A binder for this site on ribulose-phosphate 3-epimerase from Coriobacteriales faces a mixed surface, where nonpolar side chains lie among lysines and acidic residues. Covering the former sheds water profitably, but burying a charge without a partner is costly. All structures and outcomes here are model predictions, not experimental results.

Target: MKIAPSLMNMGLLHVKDDIKQLDPYTDFYHVDIIDWHYVKNMCLSPQVIKEIRKVTDKPIEAHLYVDNLEEDLIDYCLQCGADIITMPSDIVGRSIHRFSKLIHVRKAKVGVFLNPSQPVSEIQQYSDVLDQLILLSVDPGFTGQDFVQGTFQKIANAKSYREKSSSDYMITVDGGCNQSNFKRLFDAGADALVLGRGLFDRNADLGTAISETYKEFTRLEAAS

Starting nanobody: QVQLVESGGGMVQPGGSLRLSCAASGFSFWWYDMAWVRRAPGKGPEWVSTITSTGRSTYYADSVKGRFTISRDNAKNTLYLQMNSLKPEDTALYYCARVIRTPFDDEGAILDYWGQGTQVTVSS

Predicted starting complex, target first:
Amino acid sequence: MKIAPSLMNMGLLHVKDDIKQLDPYTDFYHVDIIDWHYVKNMCLSPQVIKEIRKVTDKPIEAHLYVDNLEEDLIDYCLQCGADIITMPSDIVGRSIHRFSKLIHVRKAKVGVFLNPSQPVSEIQQYSDVLDQLILLSVDPGFTGQDFVQGTFQKIANAKSYREKSSSDYMITVDGGCNQSNFKRLFDAGADALVLGRGLFDRNADLGTAISETYKEFTRLEAAS
Amino acid sequence: QVQLVESGGGMVQPGGSLRLSCAASGFSFWWYDMAWVRRAPGKGPEWVSTITSTGRSTYYADSVKGRFTISRDNAKNTLYLQMNSLKPEDTALYYCARVIRTPFDDEGAILDYWGQGTQVTVSS
């Protein structure tokens, strides 16, 4: 599985140092951008992407918890150096093809996320434009929630539909991923995990935390 | 099915240039780091170059640094190797490979799929 550290779990005064420790084992960075309307939280701005672009060459995902999403915010995230734009599936129903075209013309990747209550069937009419499908395993916008157990079946459903439809989207799980569920997430068919507390609280040394996580994922891949 | 098909090999004089291509299919190419590996006659595989999934970072073996340039076009699912100032010791079968792990701490990259290779021969 790919490793995607969440910037939401980084201390703002320590982001540069955290990235330096994580970068050797990071596959991409996950940046939550929250508008206080989609959920009642306000978090990172696109300017954070611009700043971390100065210290890493790894892919950066702009994960948009944005209710009134328009092309200007998407284009701004891309100008800041985002490589992946992930949009709320319940917001983009009237715009997914238009936004996907904009993103792909900029040589970036298109993602959508599903809330825990949303089924995989919601993406079936546009799965061919998707590069990434994110399955939220917790309700959006806040850290420290318990993992929604129904997520394992949703991962399996997303994998089965990808094969049936000849789609090629990556299956990413976001929320409550840690050592207690890594094997089950892998066995269910997750391709990538967004890691918050399950990475940042794993060890006092972030370099050790991510290297141990990398070795664990390598062992799971070798045994399969 | 994952497929990697190399092309652009051939015979060239010392000091000459070649451009290798690798067509990728059957997987989400943009998610993976990619590598070039070569196998000289009577020798084992030698890592040549790696490019990150976005193309933002490139890495080279000391033997080719400054002469070879790795690049990728994610819109065309294609990996490239521009080889300049070719030497007789560059004679090898060149493989395109997919990277599943890129450890930075001293272990070699883990490569899970390889192409058939394309022959490069440098001789007068």
């Amino acid at each position: 599985m790919k490793i995607a550290p969440s910037l939401m779990n980084m201390g703002l005064l320590h982001v540069k140092d955290d990235i330096k420790q994580l970068d050797p084992y990071t596959d991409f960075y996950h940046v939550d951008i929250i508008d206080w309307h989609y959920v009642k939280n306000m978090c990172l701005s696109p300017q954070v992407i611009k700043e971390i672009r100065k210290v890493t060459d790894k892919p950066i995902e702009a994960h948009l918890y944005v209710d009134n999403l328009e092309e200007d915010l998407i284009d701004y995230c891309l100008q800041c150096g985002a490589d992946i734009i992930t949009m709320p599936s319940d917001i983009v129903g009237r715009s997914i093809h238009r936004f996907s075209k904009l993103i792909h013309v900029r040589k970036a990747k298109v993602g959508v996320f599903l809330n825990p209550s949303q089924p995989v069937s919601e993406i079936q009419q546009y799965s061919d434009v998707l590069d990434q499908l994110i399955l939220l395993s917790v309700d959006p916008g806040f850290t420290g929630q318990d993992f929604v157990q129904g997520t394992f079946q949703k991962i399996a459903n997303a994998k089965s539909y990808r094969e049936k439809s000849s789609s090629d989207y990556m299956i990413t799980v976001d929320g409550g991923c840690n050592q207690s569920n890594f094997k089950r997430l892998f066995d269910a068919g997750a391709d990538a995990l967004v890691l918050g507390r399950g990475l940042f609280d794993r060890n006092a040394d972030l370099g050790t935390a991510i290297s141990e996580t990398y070795k664990e994922f390598t062992r799971l891949e070798a045994a399969s | 099915q994952v497929q990697l098909v190399e092309s652009g090999g051939g015979m060239v004089q010392p000091g000459g240039s070649l451009r290798l291509s690798c067509a990728a299919s059957g997987f989400s190419f943009w998610w993976y780091d990619m590598a070039w590996v070569r196998r000289a006659p009577g020798k084992g595989p030698e890592w040549v170059s790696t490019i990150t999934s976005t193309g933002r970072s490139t890495y080279y073996a000391d033997s080719v640094k400054g002469r070879f340039t790795i690049s990728r076009d994610n819109a065309k699912n294609t990996l490239y190797l521009q080889m300049n100032s070719l030497k007789p010791e560059d004679t090898a079968l060149y493989y395109c490979a997919r990277v599943i792990r890129t450890p930075f701490d001293d272990e070699g990259a883990i490569l899970d799929y390889w192409g058939q290779g394309t022959q490069v021969t440098v001789s007068s």

Residues are numbered sequentially along each chain, not by an antibody scheme. Each step edits the template, the best nanobody design so far.

## Step 1: CDR1 and position 105

Q: What do W30D, W31M, Y32E and D105F do together? Binder W30 rests on target I84, K109 and D131. Binder W31 lies against target K2, F28, Q132 and M170, with a backbone hydrogen bond to K2. Binder Y32 and D105 graze target K2 and Y25, respectively.

A: Predicted binding is far weaker, and the template stays. No reliable pose emerges. Stripping three aromatic rings from CDR1 plausibly removes much of its packing surface.

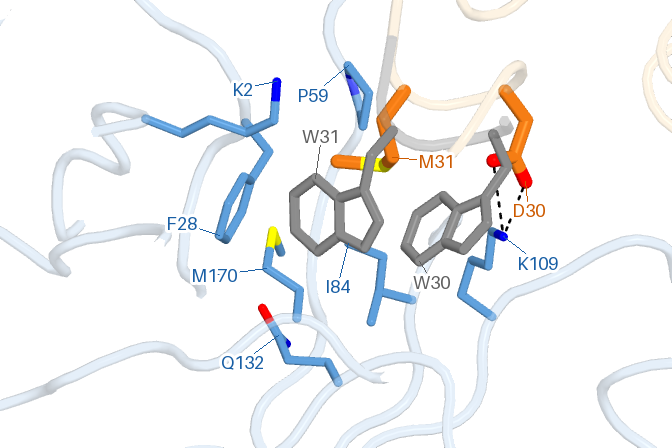
W31M and W30D near target K2, F28, I84 and M170, with old side chains gray, new ones orange and target residues blue. Throughout, dashed lines are the polar contacts of just the one model drawn; some don't hold up in repeat predictions, and the text doesn't count them.

## Step 2: All three loops

Q: How do W31L, R56D and D105W fare? Binder W31 covers the patch around target F28 and M170, while binder D105 brushes target Y25. Binder R56 forms a salt bridge with target D83 and leans on target R53 and D57.

A: The variant is predicted to bind much worse and is dropped. Its placement is uncertain, so the lost ring and reversed charge are only suspects.

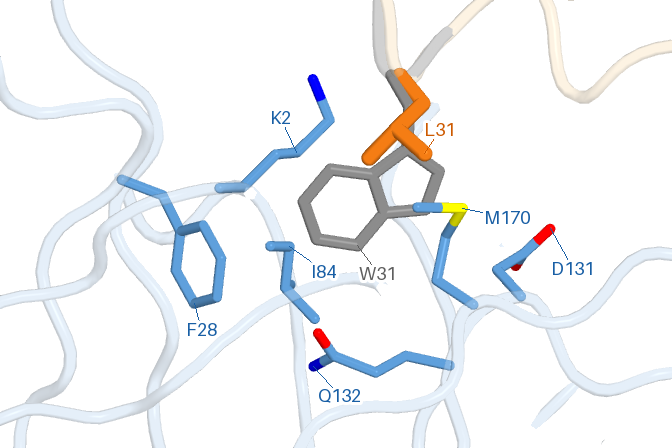
W31L, overlaid on the template's pose, near target K2, F28, Q132 and M170.

## Step 3: Two arginines and a threonine

Q: What about R56D, R101V and T102F? Binder R56 pairs with target D83 but sits near the like charge of target R53. Binder R101 pairs with target D27 and contacts target Y214, and binder T102 skims target P24 and Y214.

A: This set is computed to be highly unfavorable, leaving the template unchanged. There is no dependable pose. Losing both salt bridges probably outweighs any relief of repulsion.

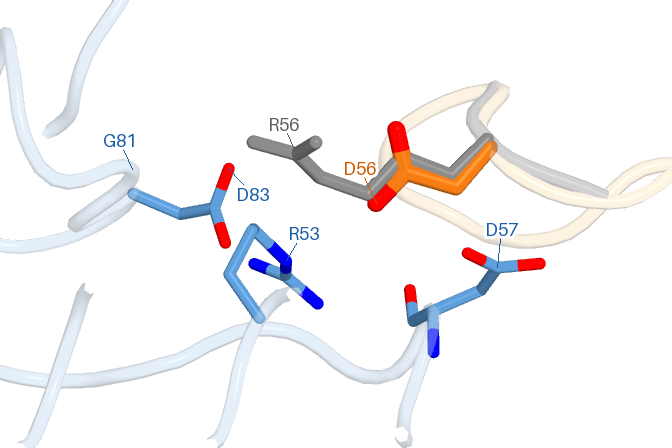
R56D, overlaid on the template's pose, near target R53, D57 and D83.

## Step 4: Positions 28, 101 and 104

Q: What follows from S28T, R101Y and F104N? Binder S28 hydrogen-bonds to the backbone of target D168, binder R101 meets target D27 and Y214, and binder F104 rests on target P24.

A: Predicted binding is weaker, and the edits are discarded. The binder cannot be placed with confidence. Tyrosine cannot reproduce arginine's salt bridge, though any of the edits could contribute.

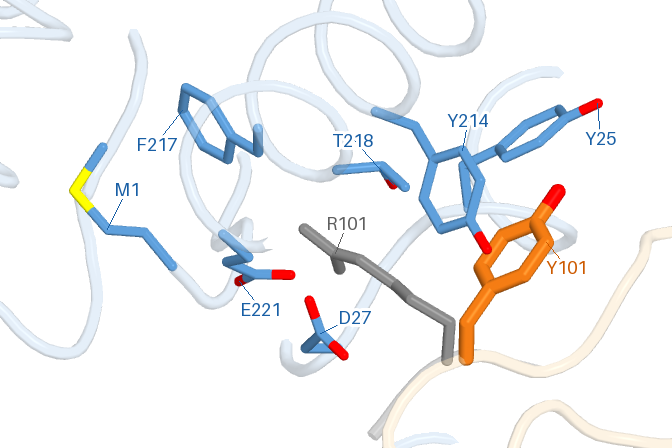
R101Y, overlaid on the template's pose, near target D27, Y214 and E221.

## Step 5: Tyrosine at 31

Q: What does W31Y do alone, where the binder's tryptophan contacts target K2, F28, Q132 and M170?

A: It is predicted to be strongly deleterious, so the tryptophan stays. No trustworthy pose results. Aromatic character alone seems insufficient, perhaps because tyrosine brings a hydroxyl into a largely nonpolar patch.

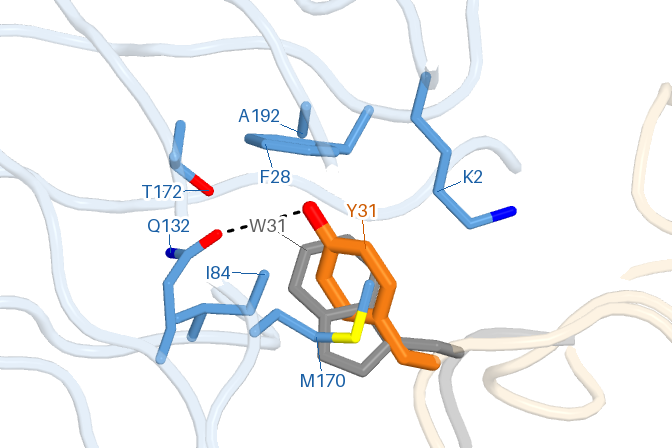
W31Y among target K2, F28, I84, Q132 and M170.

## Step 6: Arginine at 31

Q: How does W31R fare, replacing the same ring beside target K2, F28 and M170?

A: The variant is predicted to bind far worse and is set aside. Its pose is unresolved. A flexible cation is probably a poor cover for nonpolar surface, especially next to the positive target K2.

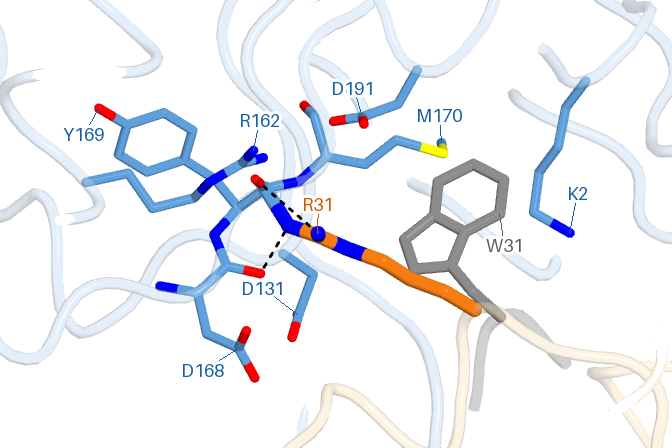
W31R with target K2, D131, D168 and M170.

## Step 7: Isoleucine at 52

Q: What happens with T52I, at a CDR2 threonine that has no lasting target contact?

A: Predicted binding is stronger, and T52I enters the template. Binder I52 now packs against target D57. The larger, nonpolar side chain likely fills spare room, since even a charged residue offers carbon atoms to pack against.

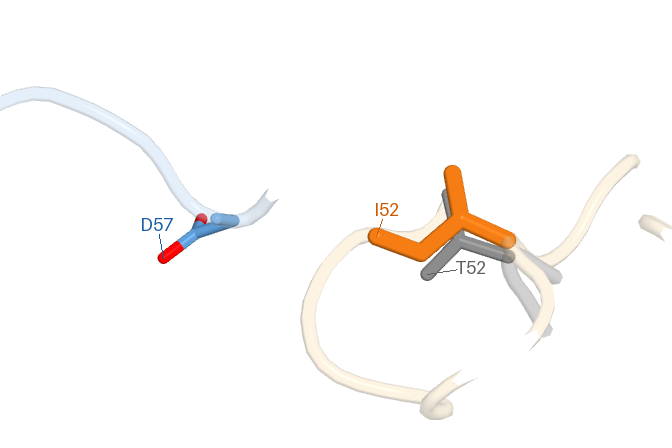
T52I beside target D57.

## Step 8: Phenylalanine at 30

Q: What is the effect of W30F, where the binder's tryptophan spans target I84, K109 and D131?

A: The edit is computed to be unfavorable and is not adopted. Binder F30 keeps target I84 and K109 but loses D131, while binder P103 gains contact with target Y214. In this setting, the smaller ring apparently covers the patch less well.

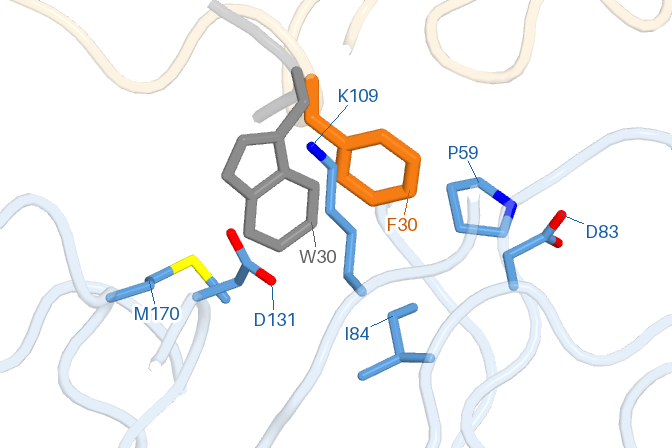
W30F near target I84, K109 and D131.

## Step 9: Phenylalanines and glycines

Q: How do W30F, W31F, D33G and R101G combine? Binder W30 touches target I84, K109 and D131, and binder W31 now touches target K2, F28, M170 and A192. Binder D33 has no stable contact, while binder R101 engages target M1, D27 and Y214.

A: The design is predicted to bind worse, so the template holds. Binder F30 meets target P59, D83, I84 and K109, and binder F31 meets target K2, I84, Q132 and M170. Binder G101 only grazes target Y214. Since both rings remain well seated, the arginine's lost interactions are a plausible cost, though not isolated here.

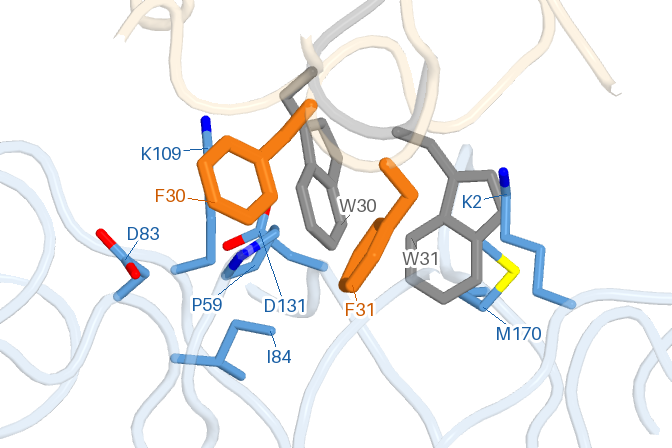
W31F and W30F near target K2, P59, I84, K109 and M170.

## Step 10: Positions 30, 53 and 105

Q: What comes of W30F, S53G and D105E? Binder W30 lies on target I84, K109 and D131, binder S53 brushes target P59, and binder D105 now lacks a steady partner.

A: Together they are predicted to be deleterious, and none is kept. The pose shifts: binder F30 contacts target P59 and K109, binder G53 has no stable contact, and binder E105 skims target Y25. Binder W31 loses its backbone hydrogen bond to target K2, and binder R101 approaches the like charge of target K58. Either change could contribute.

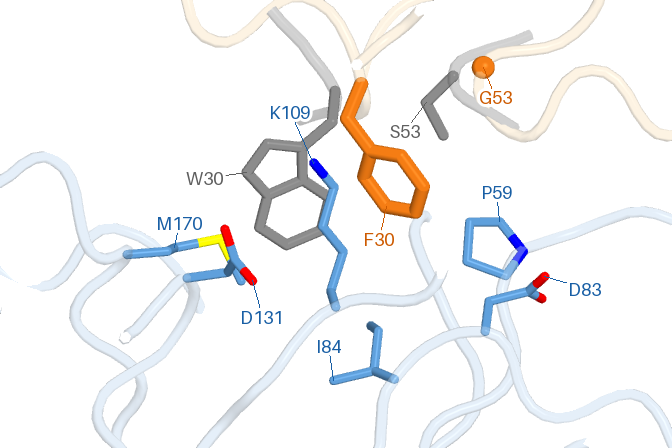
W30F and S53G with target P59, I84 and K109.

## Step 11: Positions 28, 31 and 101

Q: What do S28H, W31N and R101N yield? Binder S28 bonds to the backbone of target D168, binder W31 covers target K2, F28, M170 and A192, and binder R101 holds target M1, D27 and Y214.

A: Predicted binding is much weaker, and the template stands. No convincing pose appears. Asparagine is probably too small and polar for position 31, and it lacks arginine's reach and charge at 101.

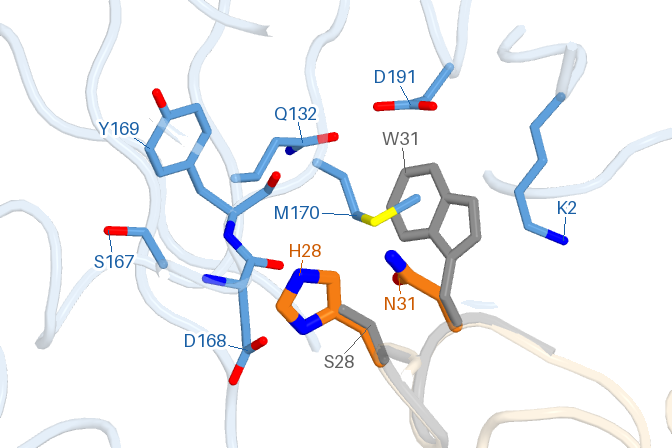
W31N and S28H, overlaid on the template's pose, near target K2, D168 and M170.

## Step 12: Phenylalanines and prolines

Q: How do W30F, W31F, F104P and A109P combine? The binder's tryptophans cover the patches around target I84 and M170. Binder F104 touches target P24 and K58, and binder A109 has no regular contact.

A: This design is predicted to bind better, and all four edits join the template. Binder F30 packs against target P59, D83, I84 and K109. Binder F31 keeps the backbone bond to target K2 and contacts target K2, F28, I84, Q132 and M170. Binder P104 sits on target P24 and Y25, and the binder's framework N74 gains a backbone hydrogen bond to target K109.

W30F is computed to be unfavorable alone, so context matters. The phenylalanines may fit well as a pair and the prolines may stiffen CDR3, but no single edit can take the credit.

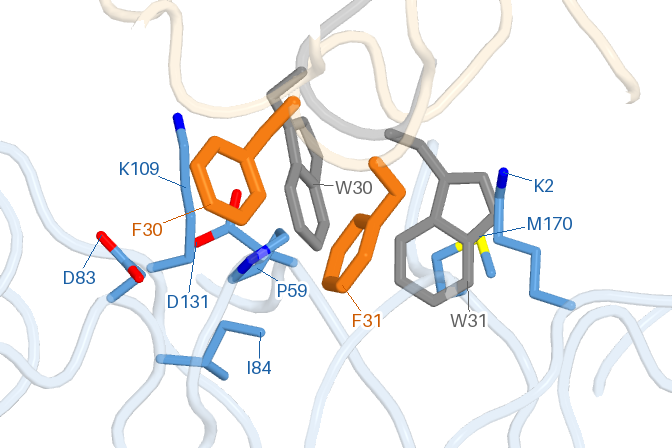
W31F and W30F near target K2, P59, D83, I84 and M170.

## Step 13: Positions 32, 102 and 104

Q: What results from Y32G, T102L and P104M? Binder Y32 now lies against target K2, binder T102 lightly touches target P24 and Y214, and binder P104 rests on target P24 and Y25.

A: The combination is computed to be very unfavorable and is left behind. Binder L102 gains a backbone hydrogen bond with target P24 and packs against target P24 and K58. However, binder G32 hardly reaches target K2, binder M104 keeps only target P24, and the framework bond to target K109 disappears. Losing tyrosine and proline may loosen both loops more than the new contacts can repay.

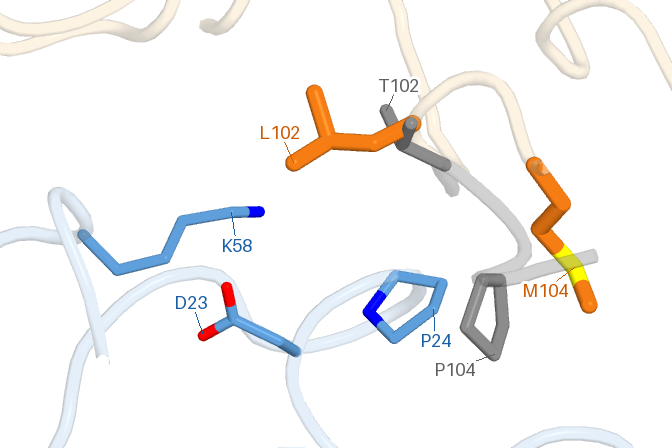
T102L and P104M near target D23, P24 and K58, with the template overlaid on the new pose.

## Step 14: Glycine at 101

Q: What does R101G do alone? Binder R101 now forms salt bridges with target D27 and E221, hydrogen-bonds to target T218 and the M1 backbone, and lies along target Y214.

A: Predicted binding is weaker, so the arginine stays. Binder G101 retains only a glancing contact with target Y214. This part of the target seems to suit a long cation that combines packing with charge pairing.

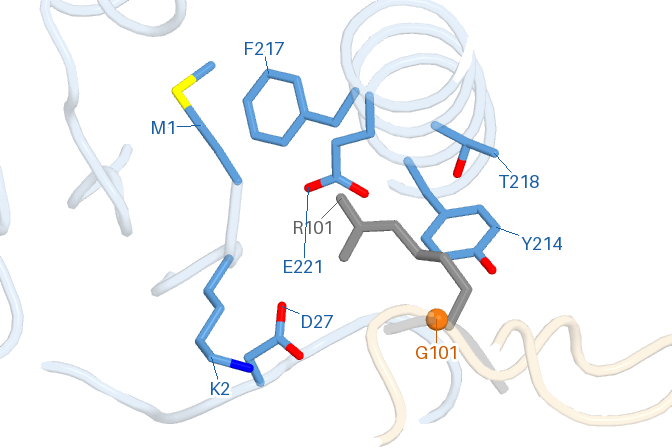
R101G among target M1, D27, Y214, T218 and E221.

## Step 15: Along CDR3

Q: What is the effect of T102S, D106P and G108N? Binder T102 skims target P24 and Y214, while binder D106 and G108 make no persistent target contact.

A: The set is predicted to be beneficial and is carried into the template. Binder S102 packs against target D27 and bonds to it through its own backbone, while binder P106 and N108 still lack steady contacts. Binder I100, R101 and Y32 gain packing with target E221, I3 and M170, respectively. CDR3 may settle into a closer fit, but the edits' separate roles are unknown.

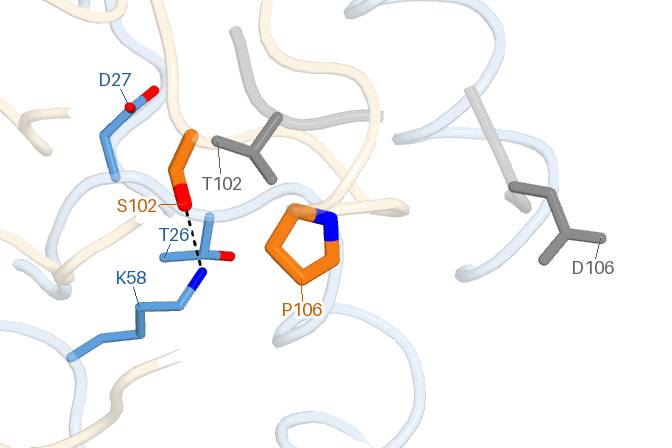
T102S and D106P with target T26, D27 and K58, with the previous template overlaid on the new pose.

## The resulting design

The best design overall comes from step 15 and is predicted to bind far better than the start, with a confidently modelled interface. It carries W30F, W31F, T52I, T102S, F104P, D106P, G108N and A109P.

Final nanobody: QVQLVESGGGMVQPGGSLRLSCAASGFSFFFYDMAWVRRAPGKGPEWVSTIISTGRSTYYADSVKGRFTISRDNAKNTLYLQMNSLKPEDTALYYCARVIRSPPDPENPILDYWGQGTQVTVSS

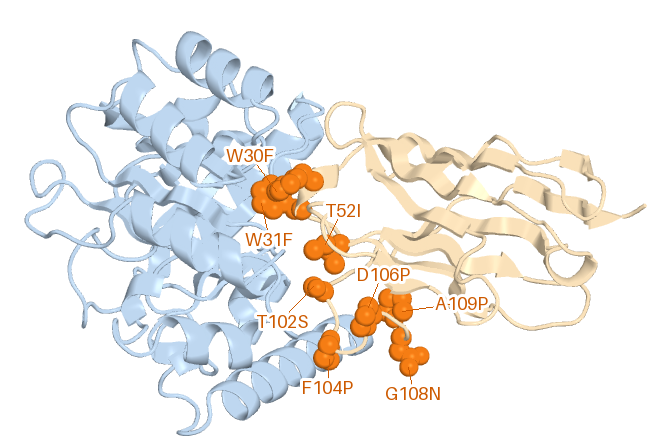
The whole final complex, with the target pale blue, the binder pale orange and side chains that differ from the start as orange spheres.

## What this target wants

The predictions favor nonpolar aromatic rings at binder positions 30 and 31, covering target I84, F28, M170 and the neighboring lysines, with binder Y32 alongside. Paired phenylalanines serve in the best design, though only tested with other edits. The predictions also favor arginine at binder 101, lying along target Y214 within reach of an acidic partner, and isoleucine at binder 52 against target D57.

Around these, the modelled interface keeps binder S28 bonded to the target backbone, binder R56 paired with target D83, and compact binder S102 and P104 beside target D27 and P24. Their individual worth is untested.

The predictions argue against tyrosine or arginine at binder 31, W30F on its own, and glycine at binder 101. They also disfavor combinations that strip CDR1 of its rings or reverse the charge at binder 56.